# Designing a minibinder against a peptidase A2 domain-containing protein

The surface covered on this peptidase A2 domain-containing protein has two parts: an extended N-terminal strand, and a patch where hydrophobic side chains from another strand and a short helix lie among charged residues. The 63-residue binder meets them with one strand and two helices. All structures and binding effects described here are computed predictions rather than experimental measurements.

Target sequence: MSSTLRLRRRRDTASSSKKFRIEMGKLLVKVRLEGRRFSVFEDALIDTGASFTVIPPAMADFLELEVNRDLPKAMLVTASGLIEAPVKTIEKLEVAGIEIEKVPAVIHKIPDPAPIKVLLGMNLIEKIKLIIDGKQESFRIEDPQ

Starting binder: DEEIIMQMTKSDYKILLAAIPTVMALKRAAYEHPTEENRELVLRLNDLLEDLEYIKEAADEAQ

The binder's strand pairs with target Ser3, Leu5 and Leu7. Its helices cover target Phe38 to Asp43 and reach Ala58, Met59 and Phe62. Each trial mutates the parent sequence, meaning the best design so far.

## The helices and the edge of the patch

Trial 1 makes A18K in the binder's first helix, where Ala18 has no lasting contact with the target. Computed binding goes down. The lysine finds no partner either, while binder Met8, Met24 and Tyr54 lose packing against target Leu5, Lys30 and Arg11, respectively. Any effect appears indirect, and the mutation is dropped.

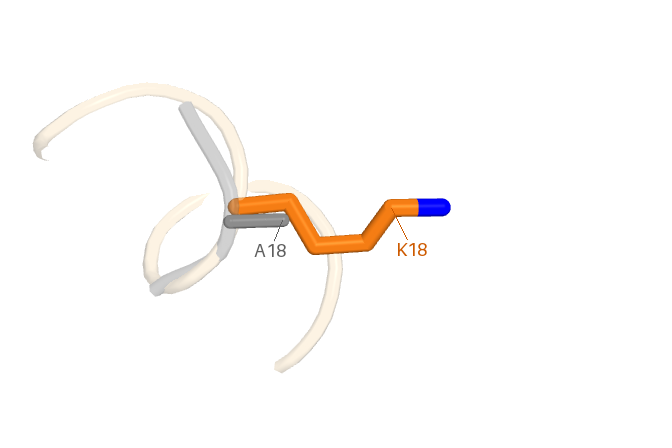
A18K, with no target residue near enough to draw; close-ups show the old side chain in gray, the new one in orange and target residues in blue. Throughout, dashed lines are the polar contacts of just the one model drawn; some don't hold up in repeat predictions, and the text doesn't count them.

Trial 2 introduces E36P near the start of the second helix, replacing a glutamate that makes no steady target contact. Computed binding stays about level. Proline also stays clear of the target, and a distant salt bridge from binder Glu57 to target Arg11 disappears. The first turn of a helix often tolerates proline, which may apply here. The parent sequence is retained.

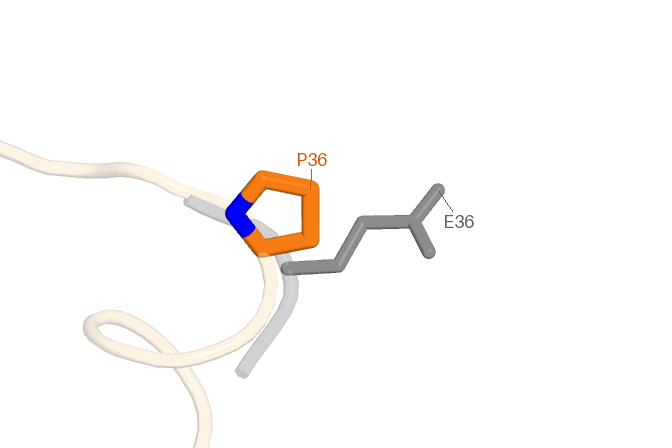
E36P, with no target residue close enough to appear.

Trial 3 combines K27I, H33N and L43A. Binder Lys27 hydrogen-bonds to the backbone of target Phe41 and forms a salt bridge with Glu42. Binder His33 has no stable contact, and Leu43 rests against target Phe38. The combination outperforms the parent sequence in silico, and all three mutations are carried forward.

Ile27 only grazes target Val40 and Phe41, while Asn33 and Ala43 have no steady partners. Binder Arg39 gains a salt bridge to target Glu64, although Gln7 and Asn46 lose some contacts. The old Lys27 and Leu43 interactions seem dispensable in this combination, but no single mutation can be credited.

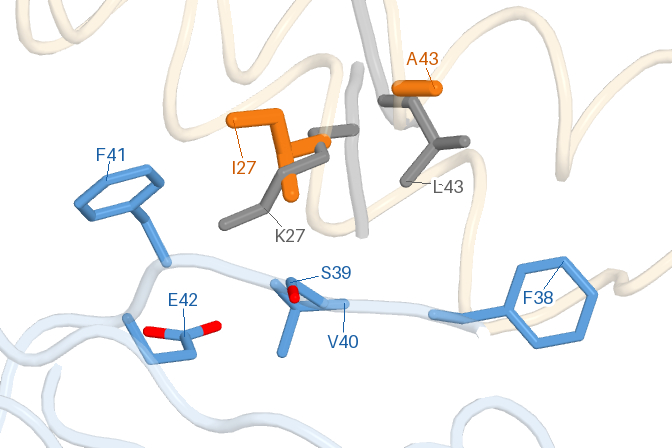
K27I and L43A beside target Phe38, Ser39, Val40, Phe41 and Glu42.

## Beside the N-terminal strand

Trial 4 tests A59V, where binder Ala59 lightly brushes target Leu5 and Leu7. The mutation is computed to be neutral. Valine does pack against Leu5, but this small hydrophobic addition is apparently too little to matter, and it is not kept.

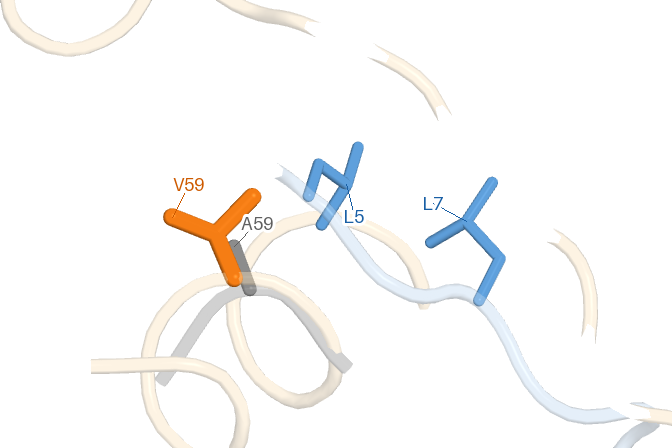
A59V next to target Leu5 and Leu7.

## The first helix and its neighbors

Trial 5 applies A18K to the updated parent sequence, in which Ala18 still lacks a target partner. This time computed binding is essentially unchanged. Lysine again makes no steady contact, though binder Met6 and Met8 gain backbone hydrogen bonds to target Leu7 and Leu5. Having helped in neither background, the lysine is left out.

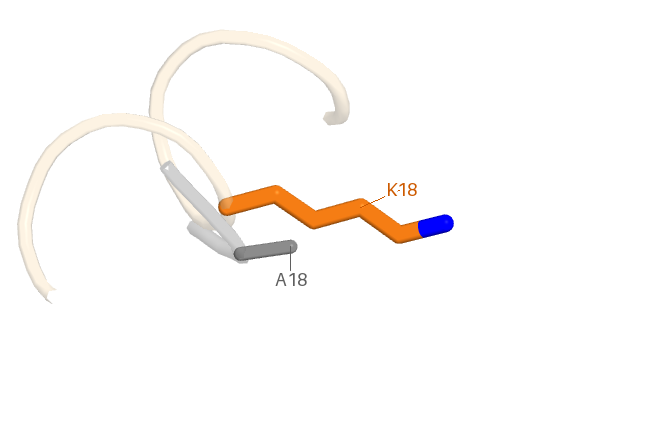
A18K on the updated parent sequence, with no target residue within drawing range.

Trial 6 makes P21D, replacing a proline in the first helix that has no persistent target contact. Computed binding goes up, and Asp21 joins the parent sequence. The aspartate has no steady contact of its own. Elsewhere, binder Pro34 settles against target Phe62, and Arg39 gains a hydrogen bond to the Asp61 backbone and packing with Glu64, while binder Arg28 loses its packing with target Lys117. Proline within a helix interrupts backbone hydrogen bonding, so removing it may let the helix sit better.

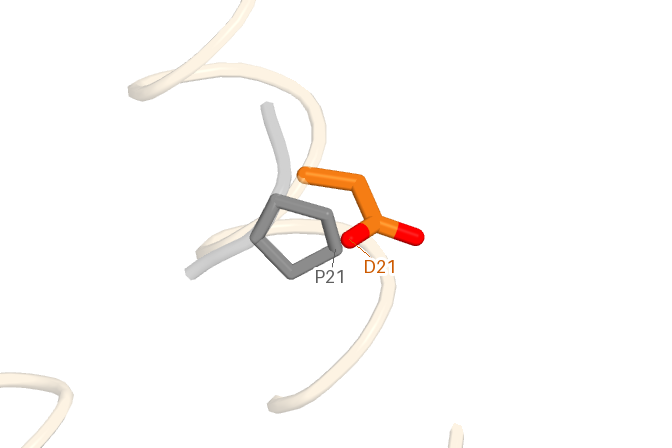
P21D, with no target residue near enough to show.

Trial 7 brings together M6S, Q7E and M24E. Binder Met6 and Gln7 make only glancing contact with target Leu5 and Thr4, whereas Met24 packs against target Phe41 and Glu42. The set is computed to be unfavorable and is discarded.

Ser6 still skims Leu5, and Glu7 has no steady contact. Glu24 forms a salt bridge with target Lys30 but also lies near the negatively charged Asp43. Repulsion and lost packing could outweigh the new bridge, though the strand mutations may share responsibility.

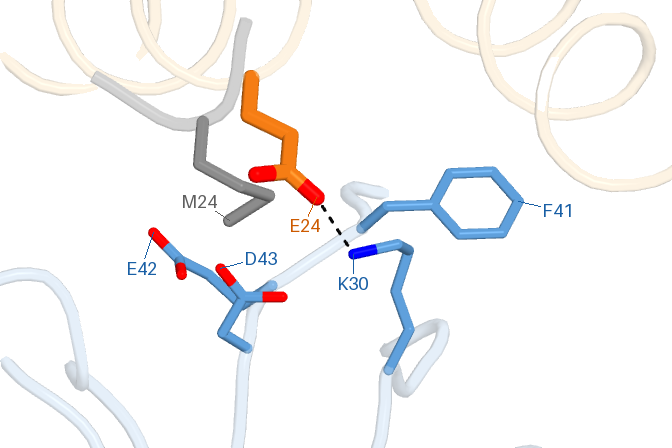
M24E among target Lys30, Phe41, Glu42 and Asp43.

## Around target Phe41

Trial 8 comprises D1A, E32D and L49F. Binder Asp1 packs and forms a salt bridge with target Arg11, Glu32 just reaches target Ala58, and Leu49 lies against target Phe41. The variant performs about like the parent sequence in silico and is not adopted.

Ala1 gives up the bridge and merely brushes target Arg9, and Asp32 stays marginal at Ala58. Phe49 contacts both Phe41 and target Lys30, but binder Glu53 loses its salt bridge to that lysine. Gains and losses may cancel.

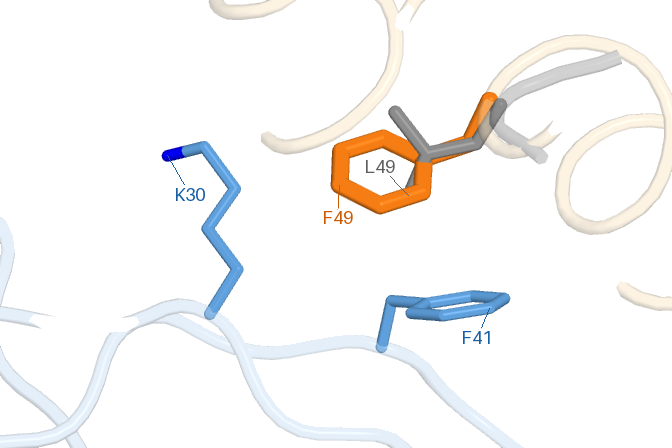
L49F beside target Lys30 and Phe41.

Trial 9 changes the same Phe41-facing leucine alone, with L49I. This is computed to be favorable, and Ile49 enters the parent sequence. Isoleucine still packs against Phe41. Binder Arg28 regains its packing with target Lys117, while Arg39 loses its bond to the target Asp61 backbone and Glu50 its bridge to target Arg32. The contacts offer no clear explanation, although isoleucine's branching may fit the aromatic ring better.

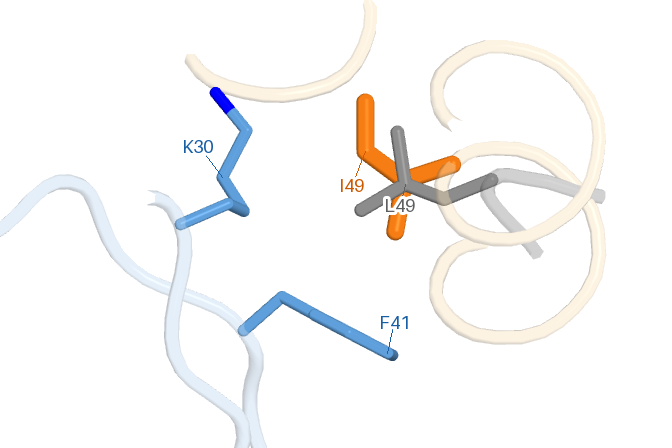
L49I with target Lys30 and Phe41.

## The end of the paired strand

Trial 10 makes M8T. Binder Met8 shares a backbone hydrogen bond with target Ser3 and packs against Leu5. Computed binding hardly moves, even though Thr8 holds neither contact. The remaining strand pairing probably suffices, and the parent sequence keeps methionine.

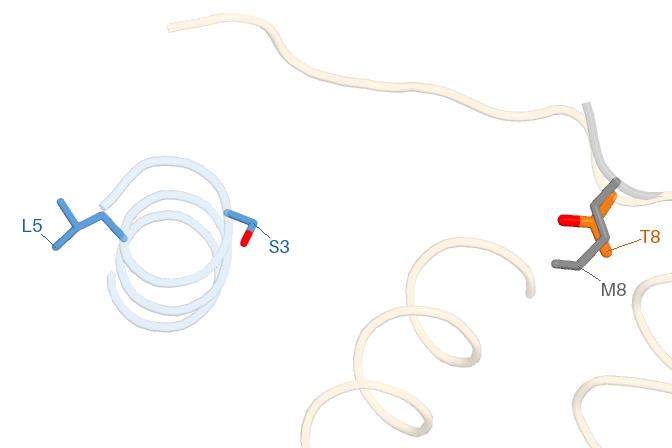
M8T near target Ser3 and Leu5.

## The surface around target Glu42

Trial 11 tests M24W, where binder Met24 now packs against target Lys30 and Glu42. Computed binding goes down sharply, so methionine stays. Tryptophan touches both residues and adds target Phe41, but binder Arg28 and Glu53 lose packing with target Lys117 and Lys30. Despite hydrogen bonds gained by binder Arg39 and Asn46, the rigid indole may crowd a site that flexible methionine can follow.

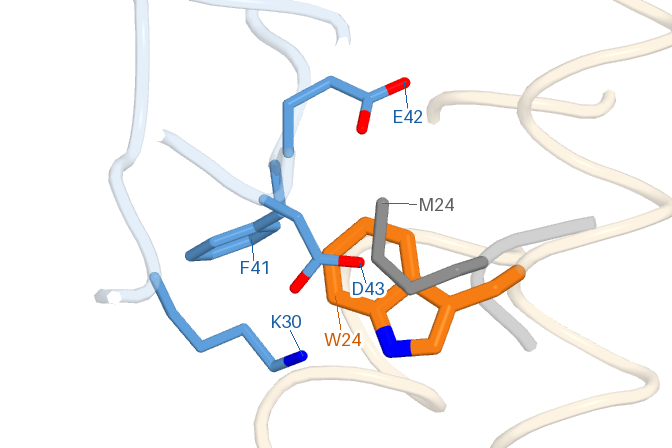
M24W against target Lys30, Phe41, Glu42 and Asp43.

Trial 12 combines E3M, Y31F and A59G. Binder Glu3 packs against target Arg6 and forms salt bridges with Arg6 and Arg8. Binder Tyr31 contacts target Val40, Glu42, Ala58, Met59 and Phe62 and hydrogen-bonds to Glu42, while Ala59 grazes target Leu5. The variant underperforms by a wide margin in silico and is rejected.

Met3 retains the packing but loses both bridges. Phe31 keeps the hydrophobic contacts but, lacking a hydroxyl, no longer engages Glu42. Gly59 still skims Leu5 and may weaken its helix, and binder Met6 loses packing with Leu5. The lost polar interactions are plausible causes, but their shares cannot be separated.

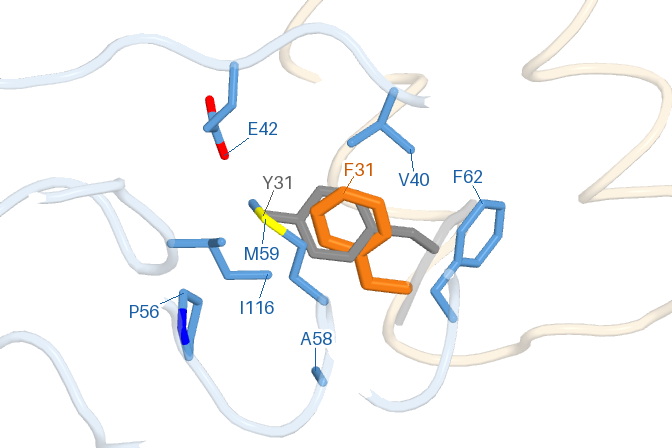
Y31F amid target Val40, Glu42, Ala58, Met59 and Phe62.

## The exposed backbone at target Ser39 and Phe41

Trial 13 makes E2D, I5T and N46T. Binder Glu2 pairs its backbone with target Arg9, and Ile5 lightly touches target Thr4, Leu5 and Arg6. Binder Asn46 hydrogen-bonds to the backbone of target Ser39 and Phe41 and packs against Phe41. Together the mutations are computed to be unfavorable, and none is kept.

Asp2 trades the backbone bond for a salt bridge with Arg9, Thr5 remains peripheral, and binder Glu3 loses its bridge to target Arg8. Thr46 keeps the packing but neither hydrogen bond. An asparagine amide can donate and accept bonds along a strand edge, which shorter threonine probably cannot reproduce, though this mutation is not isolated.

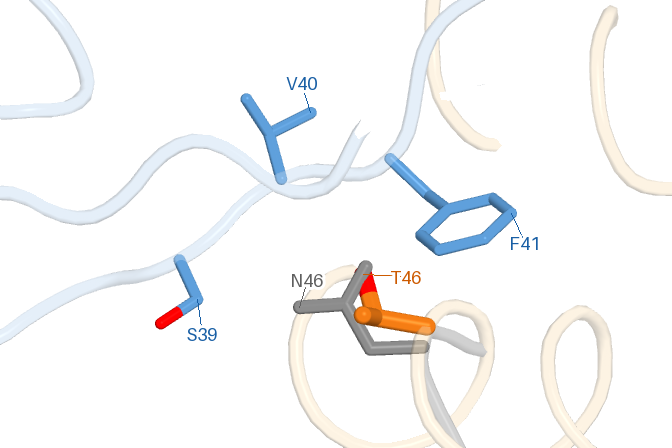
N46T alongside target Ser39, Val40 and Phe41.

Trial 14 joins M8H, R39E and N46T. Binder Met8 contacts target Ser3 and Leu5, and Asn46 holds the strand edge just described. Binder Arg39 packs against target Phe38 and Phe62, hydrogen-bonds to the Phe62 backbone and forms a salt bridge with Glu64. Computed binding goes down steeply, leaving the parent sequence in place.

The binder shifts on the target. His8 has no steady contact, Thr46 only glancing ones, and Glu39 keeps just Phe38. Since losing the Met8 contacts was tolerated earlier, suspicion falls on the charge reversal near Glu64 and the missing Asn46 bonds, without settling the matter.

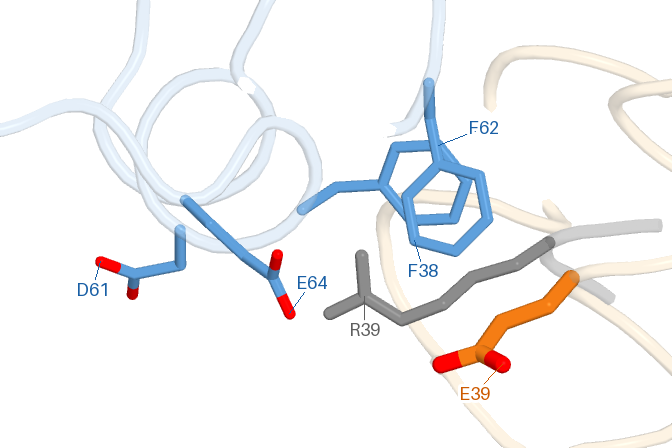
R39E near target Phe38, Asp61, Phe62 and Glu64.

## The pocket beside the target's short helix

Trial 15 makes Y31Q alone, replacing the tyrosine that spans target Val40, Ala58, Met59 and Phe62 and bonds to Glu42. It is computed to be strongly unfavorable and is dropped. Glutamine preserves the hydrogen bond and touches Val40, Met59 and Phe62, but loses packing with Ala58 and Glu42. The hydrogen bond is apparently insufficient without a ring to fill the pocket.

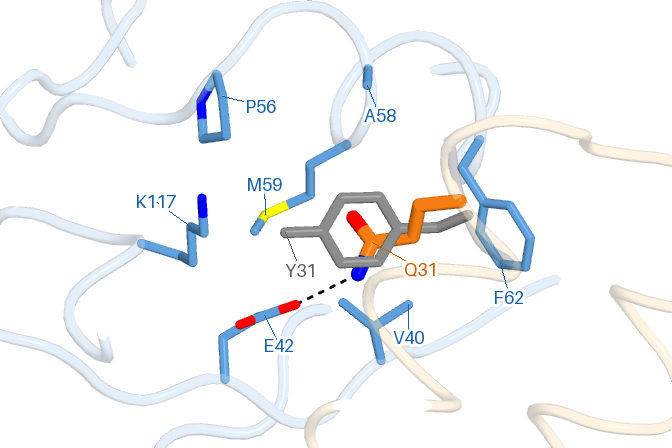
Y31Q with target Val40, Glu42, Ala58, Met59 and Phe62.

Trial 16 replaces that same pocket-filling tyrosine through Y31W. The variant underperforms in silico, though less severely than the glutamine, and tyrosine stays. Tryptophan retains all the tyrosine's partners, including the Glu42 hydrogen bond, and adds target Pro56 and Lys117. However, binder Arg28 loses packing with Glu42, and Arg39 loses its bridge to target Glu64. The larger ring may displace neighboring interactions.

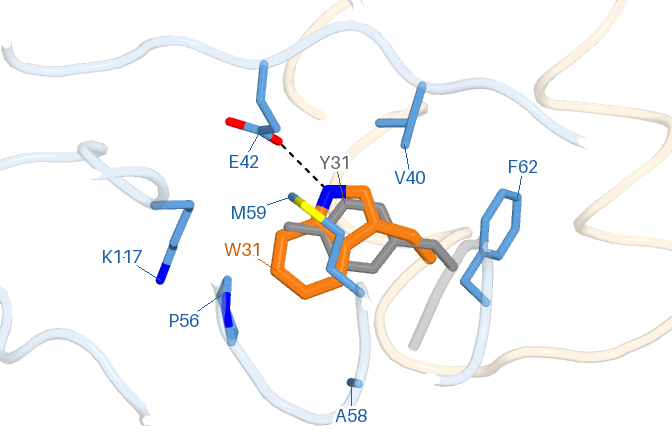
Y31W surrounded by target Val40, Glu42, Pro56, Ala58, Met59, Phe62 and Lys117.

## What the target wants from a binder

The best design comes from trial 9 and carries P21D, K27I, H33N, L43A and L49I. It far outperforms the starting binder in silico, and its interface is predicted with confidence.

Final binder: DEEIIMQMTKSDYKILLAAIDTVMALIRAAYENPTEENRELVARLNDLIEDLEYIKEAADEAQ

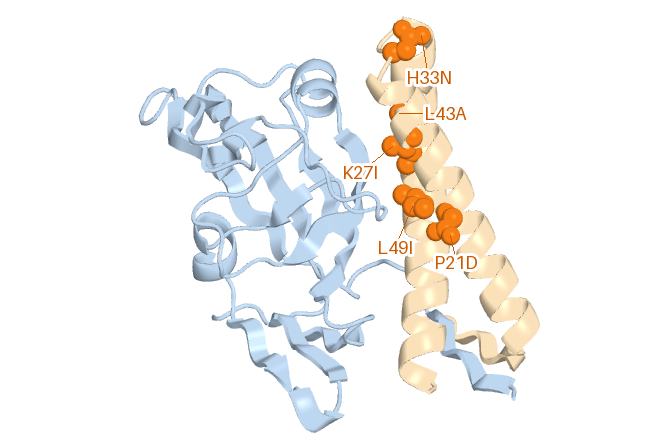
The final complex, with the target in pale blue, the binder in pale orange and side chains that differ from the start as orange spheres.

The predictions favor a binder strand paired along the target's N-terminus, with acidic Glu3 facing target Arg6 and Arg8. On the helices, the clearest preferences are tyrosine at position 31, supplying a well-sized ring and a hydrogen bond to target Glu42, and flexible methionine over tryptophan at 24. Isoleucine is preferred to leucine at 49, against target Phe41, and aspartate to proline at 21, away from direct contact.

Trials with combined mutations tentatively support keeping binder Asn46 on the exposed target backbone and Arg39 beside target Phe62 and Glu64. Binder Arg28 bridges to target Glu42 and Asp43, and Glu53 to Lys30, though neither was mutated. The predictions argue against extra bulk at 24 or 31, loss of the ring at 31 and, less certainly, acidic side chains at 24 or 39, where the target already carries negative charge.